User: An arginine stands on a strand of my target, a DUF1573 domain-containing protein from Bacteroidota, and a nanobody is modelled against that face.

Target: MDFNNNADQMEAAATPEFSGPTTSISFTKTNHDFGTLKEGIRVNEKFKFTNTGSEPLIITNAKGSCGCTVPDYPRNPIPPGGTGEIVVEYNSTNRSGNVTNTVTITANTQPAETTLRISANVVKES

Starting nanobody: QVQLQESGGGLVQPGGSLRLSCAASGRDSNFNRMGWFRQAPGKGREFVASISVYSGRTDYTDSVKGRFTISRDNAKNTMYLQMNNLKPEDTATYYCARSSFLSHPLKEEDVDHWGQGTQVTVSS

Structure prediction before any mutation:
């Protein structure tokens, strides 16, 4: 029994793996298009998920691809079959045109990282 | 419409402690950050502390760091401000607040809903 979870892969893998018990996370969507936005506003969207595995789901980090994209996530463990949300706020200040940004979620899952995407078409007011 | 009600204010001696509570009632609204502001006599309303809804990430104005702790109880839909080692300059009306914005810092203009306020007086 290999409780070192992907010990062979840890030496070859590009990302770190959790050594403890793992579970799985399933999002109802991983992409959101805010559509056309004025420059200089803030909008947010919730990405709902379910812990589809048999261990508590622990989210340890969520990070946006730029300072314009800010996530918030539950710090408490999510029991098996439980649900939660990741909130992603986009700030269109000093942006224009078609944009795509990501949020990387780190959890006790395999793989440890899950990517959420947001997009928008930002138009300048003047 | 959500209604926010503060409680737990009062008169306390310097060095004392108080715990403020903010209970929400009525029709719930979408929000992502909540916090406390205060207004001393003759001054503007200033930020004290905030907490994010999901991660519980906190932020404090410098003058209260290490003395005040913001927290919440999701089951009771209640937010708290534990205020320790109170000083005369903490005397103010304290307002709880909710906002749909995540960005820091939480500004007065970002607040969607205000409570009615509770008085905290610190005097010898």
């Amino acid at each position: 029994m290999d409780f070192n979870n992907n010990a062979d892969q840890m030496e070859a893998a590009a990302t770190p793996e959790f050594s403890g018990p793992t579970t799985s996370i399933s999002f109802t969507k991983t992409n959101h298009d805010f559509g056309t936005l004025k420059e200089g506003i803030r909008v947010n969207e919730k990405f709902k998920f379910t812990n589809t595995g048999s261990e508590p789901l622990i989210i340890t980090n969520a990070k946006g691809s730029c300072g314009c994209t800010v996530p918030d996530y539950p710090r408490n463990p999510i029991p098996p079959g439980g649900t939660g949300e990741i909130v992603v706020e986009y700030n269109s200040t000093n942006r224009s045109g078609n944009v795509t940004n990501t949020v990387t979620i780190t959890a006790n899952t395999q793989p440890a990282e899950t990517t959420l995407r947001i997009s928008a078409n930002v138009v300048k007011e003047s | 419409q959500v209604q926010l009600q503060e409680s737990g204010g009062g008169l306390v001696q310097p060095g004392g402690s108080l715990r403020l509570s903010c209970a929400a009632s009525g029709r719930d609204s979408n929000f992502n950050r909540m916090g406390w502001f205060r207004q001393a006599p003759g001054k503007g309303r200033e930020f004290v502390a905030s907490i994010s809804v999901y991660s519980g990430r906190t932020d404090y104005t410098d003058s209260v760091k290490g003395r005040f702790t913001i927290s919440r109880d999701n089951a009771k839909n209640t937010m708290y401000l534990q205020m320790n080692n109170l000083k005369p300059e903490d005397t103010a009306t304290y307002y709880c607040a909710r906002s749909s914005f995540l960005s820091h810092p939480l500004k007065e203009e970002d607040v969607d809903h205000w409570g009615q306020g509770t008085q905290v007086t610190v005097s010898s």

Model: That is the target's Arg42, part of a site of strands and a loop. Numbering is sequential along each chain, not an antibody scheme. All structures and binding effects here are computed, and none is experimentally tested.

User: The binder's Ser103, in CDR3, hydrogen-bonds to the target's Arg42 and Glu89. Is Ser103 to Gly favourable or unfavourable?

Model: Strongly unfavourable in the prediction, with no reliable pose. Glycine has no side chain to bond with and may loosen the loop.

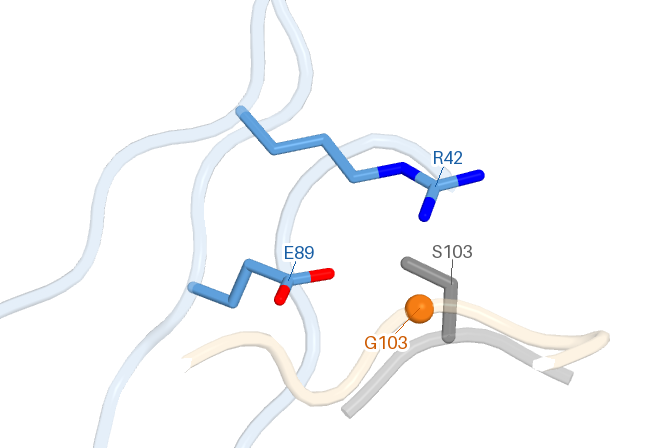
Ser103 to Gly beside the target's Arg42 and Glu89, with the old side chain gray, the new orange and target residues blue. Throughout, dashed lines are the polar contacts of just the one model drawn; the text goes by what most predictions agree on, which may be fewer bonds.

User: The binder's Asn32, in CDR1, grazes the target's Asn44, Lys46, Asp72 and Val87. Does Asn32 to Leu undermine what already works?

Model: No, predicted binding improves, and this variant becomes the reference, the design to build on and compare against. Leucine rests on Val87, and that hydrophobic contact probably outweighs a lost backbone hydrogen bond from the binder's Ser100 to Asn44.

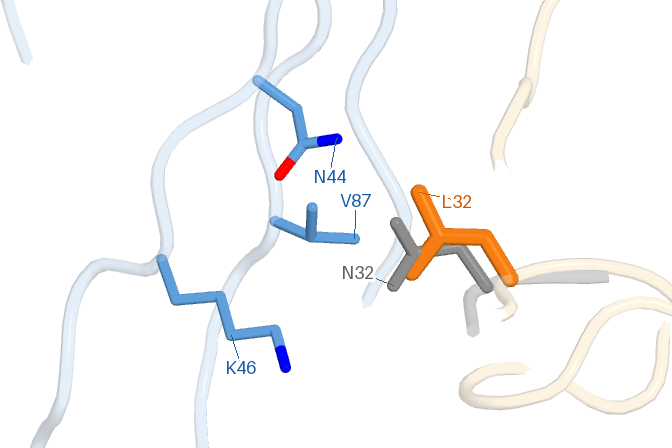
Asn32 to Leu with the target's Asn44, Lys46 and Val87.

User: The binder's Tyr54, in CDR2, lies against the target's Asp72, Tyr73, Glu85 and Val87. Its Ser55 hydrogen-bonds to Asp72 and Tyr73, and its Phe101, in CDR3, rests on Arg42. With Tyr54 to Arg, Ser55 to Val and Phe101 to Leu, does it hold on as well?

Model: No, it is predicted to hold far less well, and no convincing complex emerges. Losing two aromatic rings and the serine hydroxyl could all matter, but the blame cannot be divided.

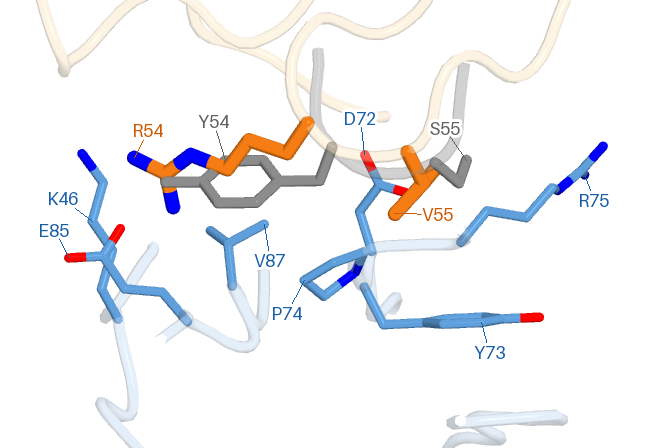
Tyr54 to Arg and Ser55 to Val, overlaid on the earlier pose, with target residues including Asp72, Tyr73 and Glu85.

User: The binder's Asn30 brushes the target's Lys46, Tyr54 hydrogen-bonds to Asp72 and Glu85, and Arg57 has no stable contact. True or false: Asn30 to Asp, Tyr54 to Ile and Arg57 to Ile together boost affinity.

Model: True, predicted affinity rises, and this is the new reference. Ile54 lies against the target's Asp72, Tyr73, Pro74 and Val87, Ile57 meets Arg75, and Asp30 still only brushes Lys46. Hydrogen bonds from position 54 and the Ser55 backbone disappear, so nonpolar packing may compensate, though no substitution can be credited alone.

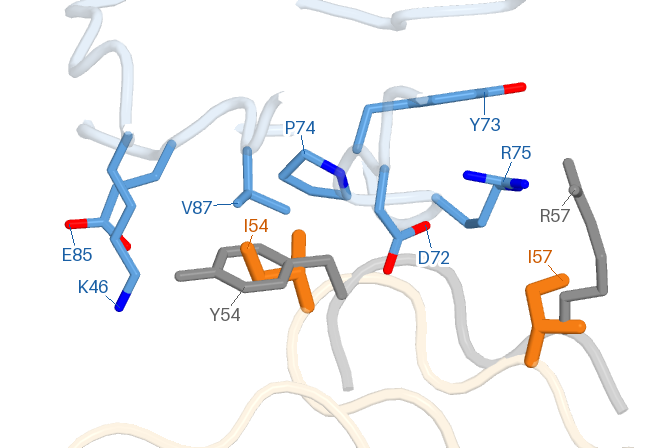
Tyr54 to Ile and Arg57 to Ile with target residues including Tyr73, Pro74, Arg75 and Val87.

User: The binder's Ser52 grazes the target's Asp72, while Ser29 and Pro105 make no lasting contact. What happens with Ser29 to Asp, Ser52 to Ala and Pro105 to Val?

Model: Modelled binding deteriorates. The new residues touch no more than the old, but Ser103 loses its hydrogen bond to the target's Arg42. Removing the proline might relax CDR3, though that is untested on its own.

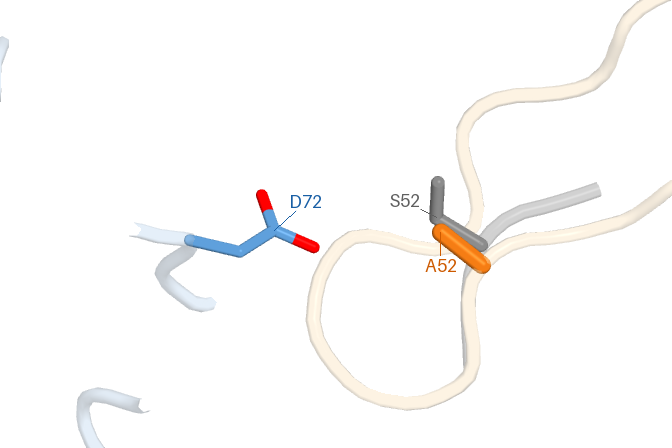
Ser52 to Ala beside the target's Asp72.

User: The binder's Ser55 hydrogen-bonds to the target's Asp72 and touches Arg75. True or false: Ser55 to Asn outperforms the reference.

Model: False, it is predicted to underperform. Asparagine keeps both contacts and the binder's Arg33 gains a salt bridge to Asp72, but Leu32 leaves the target's Asn44. The larger side chain may shift the fit.

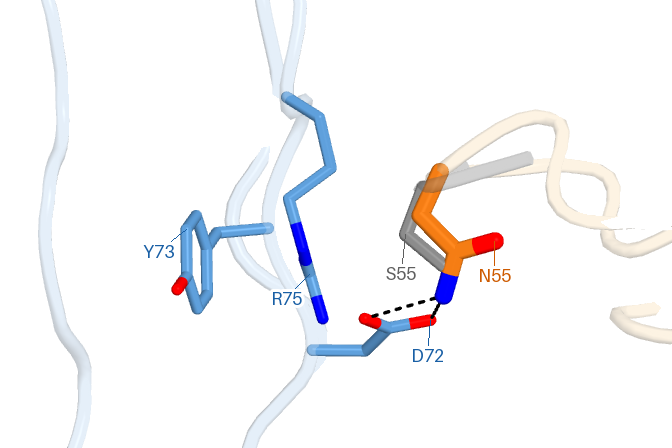
Ser55 to Asn with the target's Asp72, Tyr73 and Arg75.

User: The binder's Ile57 leans on the target's Arg75. Is Ile57 to Leu favourable or unfavourable?

Model: Neither; it looks neutral in the model, so Ile57 stays. Leucine makes the same contact, suggesting that branching matters little here.

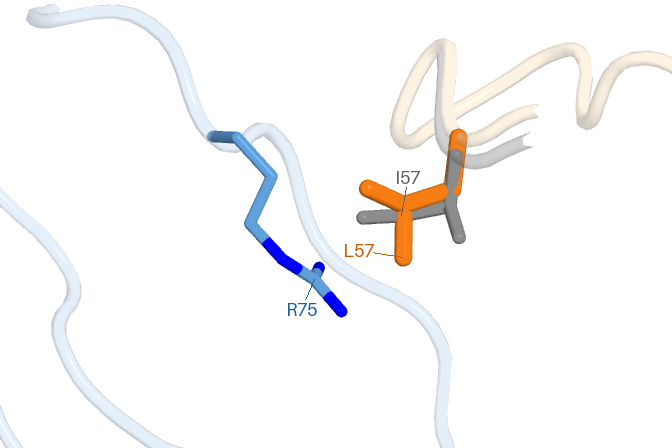
Ile57 to Leu beside the target's Arg75.

User: The binder's Ser103 hydrogen-bonds to the target's Arg42. Does Ser103 to Glu undermine the reference?

Model: No, it keeps pace in predicted binding, and serine stays. Glutamate forms a salt bridge with Arg42 and a backbone hydrogen bond to the target's Glu89, but brings its charge close to Glu89 too. Attraction and repulsion may cancel.

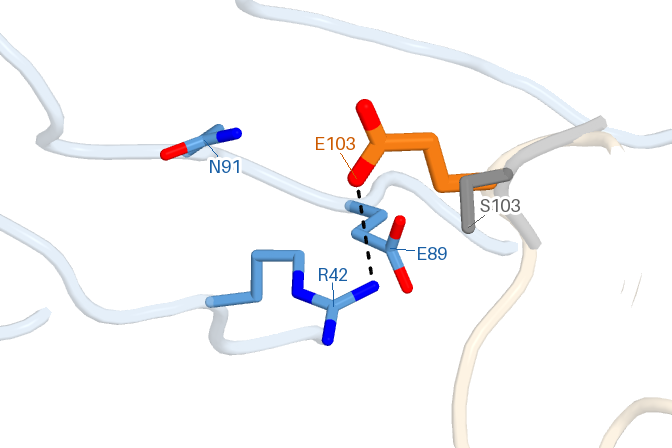
Ser103 to Glu with the target's Arg42, Glu89 and Asn91.

User: The binder's Phe101 rests on the target's Arg42. Does the Phe101 to Glu variant hold on as well?

Model: No, its predicted hold is much weaker, with no dependable pose. Opposite charge apparently cannot replace a ring lying against arginine, and the target's nearby Glu89 may repel an acid.

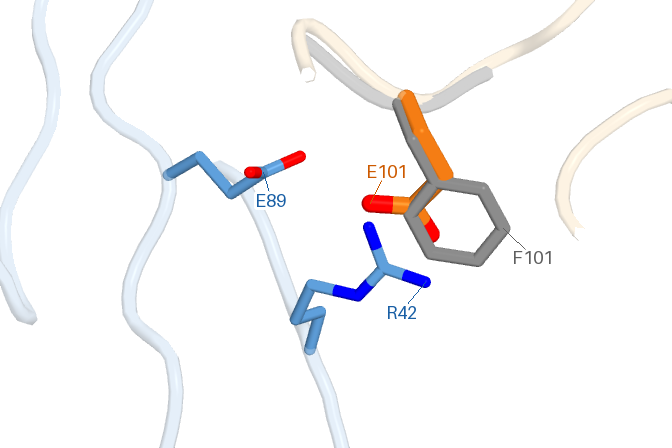
Phe101 to Glu, overlaid on the earlier pose, with the target's Arg42 and Glu89.

User: Unlike Phe101 on the target's Arg42, the binder's Ser29 and Glu109 have no steady partner. True or false: Ser29 to Asp, Phe101 to Arg and Glu109 to Ala together boost affinity.

Model: False; computed affinity goes down. Arg101 still lies against Arg42 but puts two positive charges together. That is a plausible cost, although Asp29 and Ala109, both out of contact, could contribute.

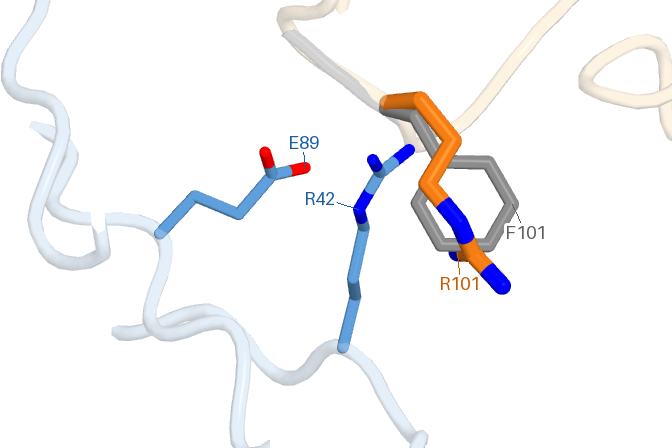
Phe101 to Arg with the target's Arg42 and Glu89.

User: What happens with Phe101 to Asp, replacing that same ring on the target's Arg42?

Model: Predicted binding deteriorates sharply, and the binder finds no credible placement. As with glutamate, this suggests the position needs a broad, uncharged surface.

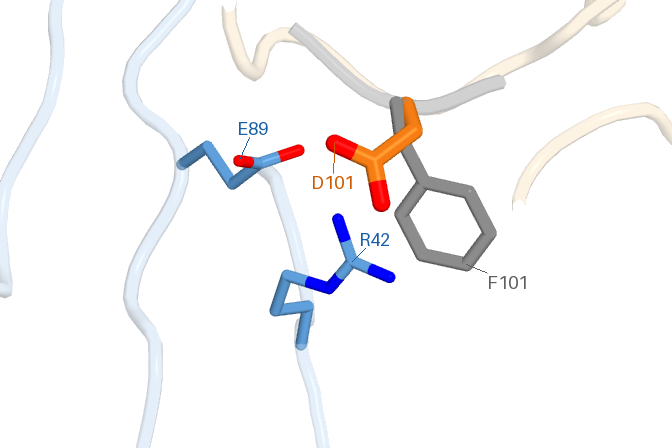
Phe101 to Asp, overlaid on the earlier pose, with the target's Arg42 and Glu89.

User: The binder's Asp110, in CDR3, forms a salt bridge with the target's Arg42. True or false: Asp110 to Tyr outperforms the reference.

Model: False, it is expected to fall far behind. Tyrosine hardly reaches Arg42, so the lost charge pairing is the likely cause.

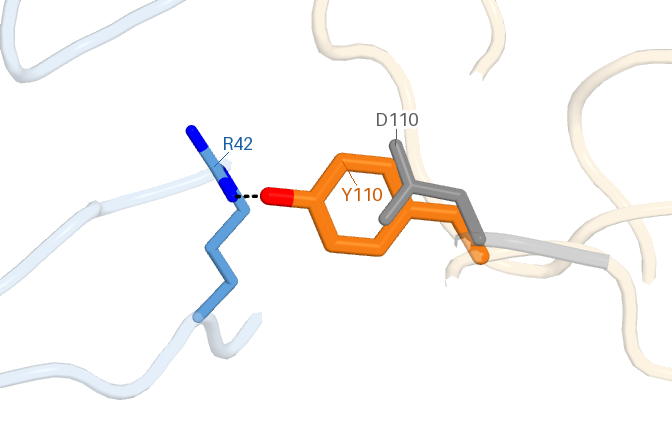
Asp110 to Tyr beside the target's Arg42.

User: The binder's Leu32 touches the target's Asn44 and Val87, Ser52 grazes Asp72, and Ile54 covers Asp72, Tyr73, Pro74 and Val87. Are Leu32 to Thr, Ser52 to Tyr and Ile54 to Phe together favourable or unfavourable?

Model: Very unfavourable, as modelled. Tyr52 presses on Asp72, and Phe54 and Ser55 gain backbone hydrogen bonds to it. However, Thr32 loses Val87 and scarcely meets Asn44, while Phe54 misses Pro74. Poorer nonpolar fit may explain it, with no single substitution isolated.

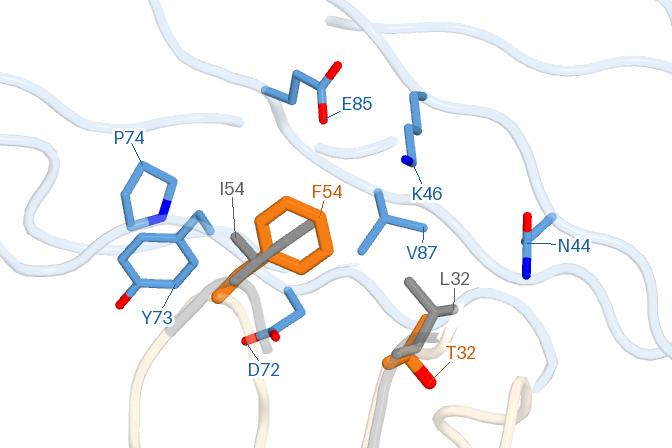
Ile54 to Phe and Leu32 to Thr with target residues including Asn44, Pro74 and Val87.

User: Does Leu32 to Asp, at that same contact with the target's Asn44 and Val87, undermine the reference?

Model: Yes, severely in the prediction, leaving no trustworthy pose. A charge against Val87 would give up water with little in return, consistent with leucine's advantage over asparagine.

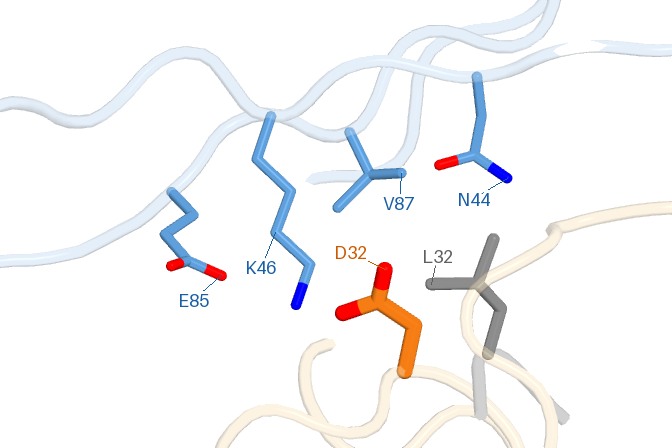
Leu32 to Asp with the target's Asn44, Lys46, Glu85 and Val87.

User: The binder's Leu102, in CDR3, contacts the target's Val70, Asp72, Val87 and Glu89, with a backbone hydrogen bond to Glu89. Does Leu102 to Val hold on as well?

Model: Yes, about as well by prediction, and leucine stays. Valine loses only Val87, while the binder's Phe101 gains contact with Glu89, perhaps making up the difference.

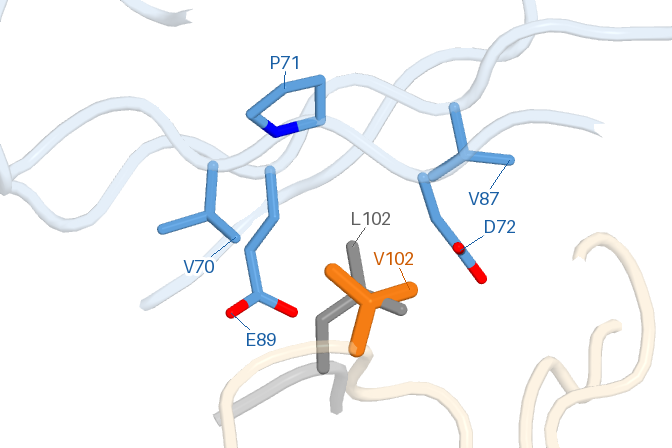
Leu102 to Val with target residues including Val70, Val87 and Glu89.

User: The binder's Ser55 bonds to the target's Asp72 beside Arg75. True or false: Ser55 to Arg boosts affinity.

Model: False; predicted affinity drops steeply. Arg55 lies against the target's Tyr73, and positions 54 and 55 gain backbone hydrogen bonds to Asp72, but the side-chain bond and the Arg75 contact vanish. As with asparagine, size is probably a problem.

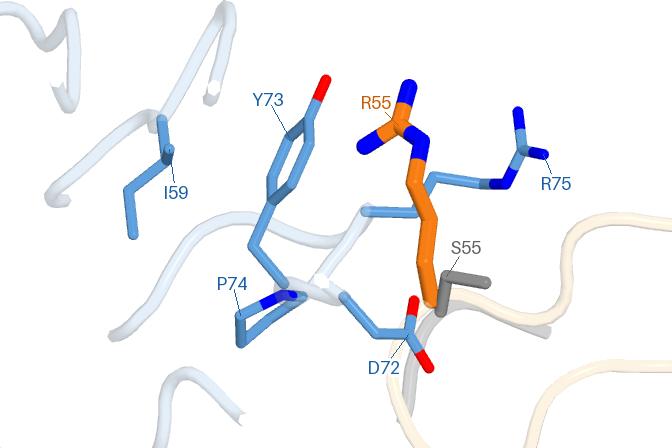
Ser55 to Arg with target residues including Asp72, Tyr73 and Arg75.

User: Which design comes out best, and what does this target want?

Model: The best carries Asn30 to Asp, Asn32 to Leu, Tyr54 to Ile and Arg57 to Ile. It is predicted to bind better than the start, with moderate confidence in its interface.

Final nanobody: QVQLQESGGGLVQPGGSLRLSCAASGRDSDFLRMGWFRQAPGKGREFVASISVISGITDYTDSVKGRFTISRDNAKNTMYLQMNNLKPEDTATYYCARSSFLSHPLKEEDVDHWGQGTQVTVSS

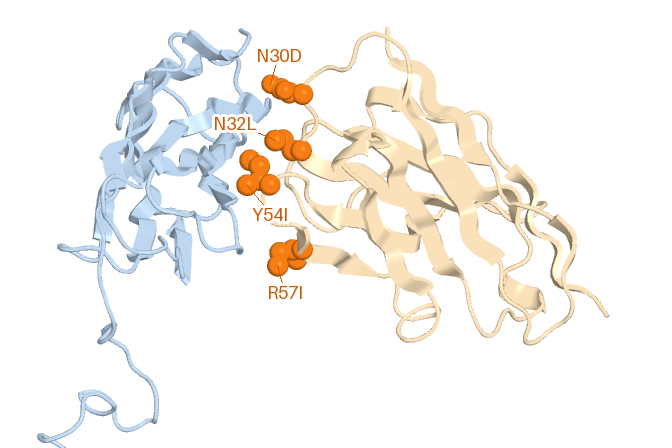
The whole final complex, target pale blue and binder pale orange, with side chains that differ from the start as orange spheres.

Around the target's Arg42, the predictions favour a binder with an aromatic ring at 101, an acid at 110 and a hydrogen-bonding side chain at 103. They favour aliphatic residues over the target's Val70 and Val87: leucine at 32, and leucine or valine at 102. Along the target's Asp72 to Arg75, they favour a small serine at 55, flanked by isoleucine at 54 and isoleucine or leucine at 57, though the gain from that flanking pair appears only in combination. They argue against acids at 32 or 101, bulk at 55, glycine at 103 and giving up the salt bridge at 110.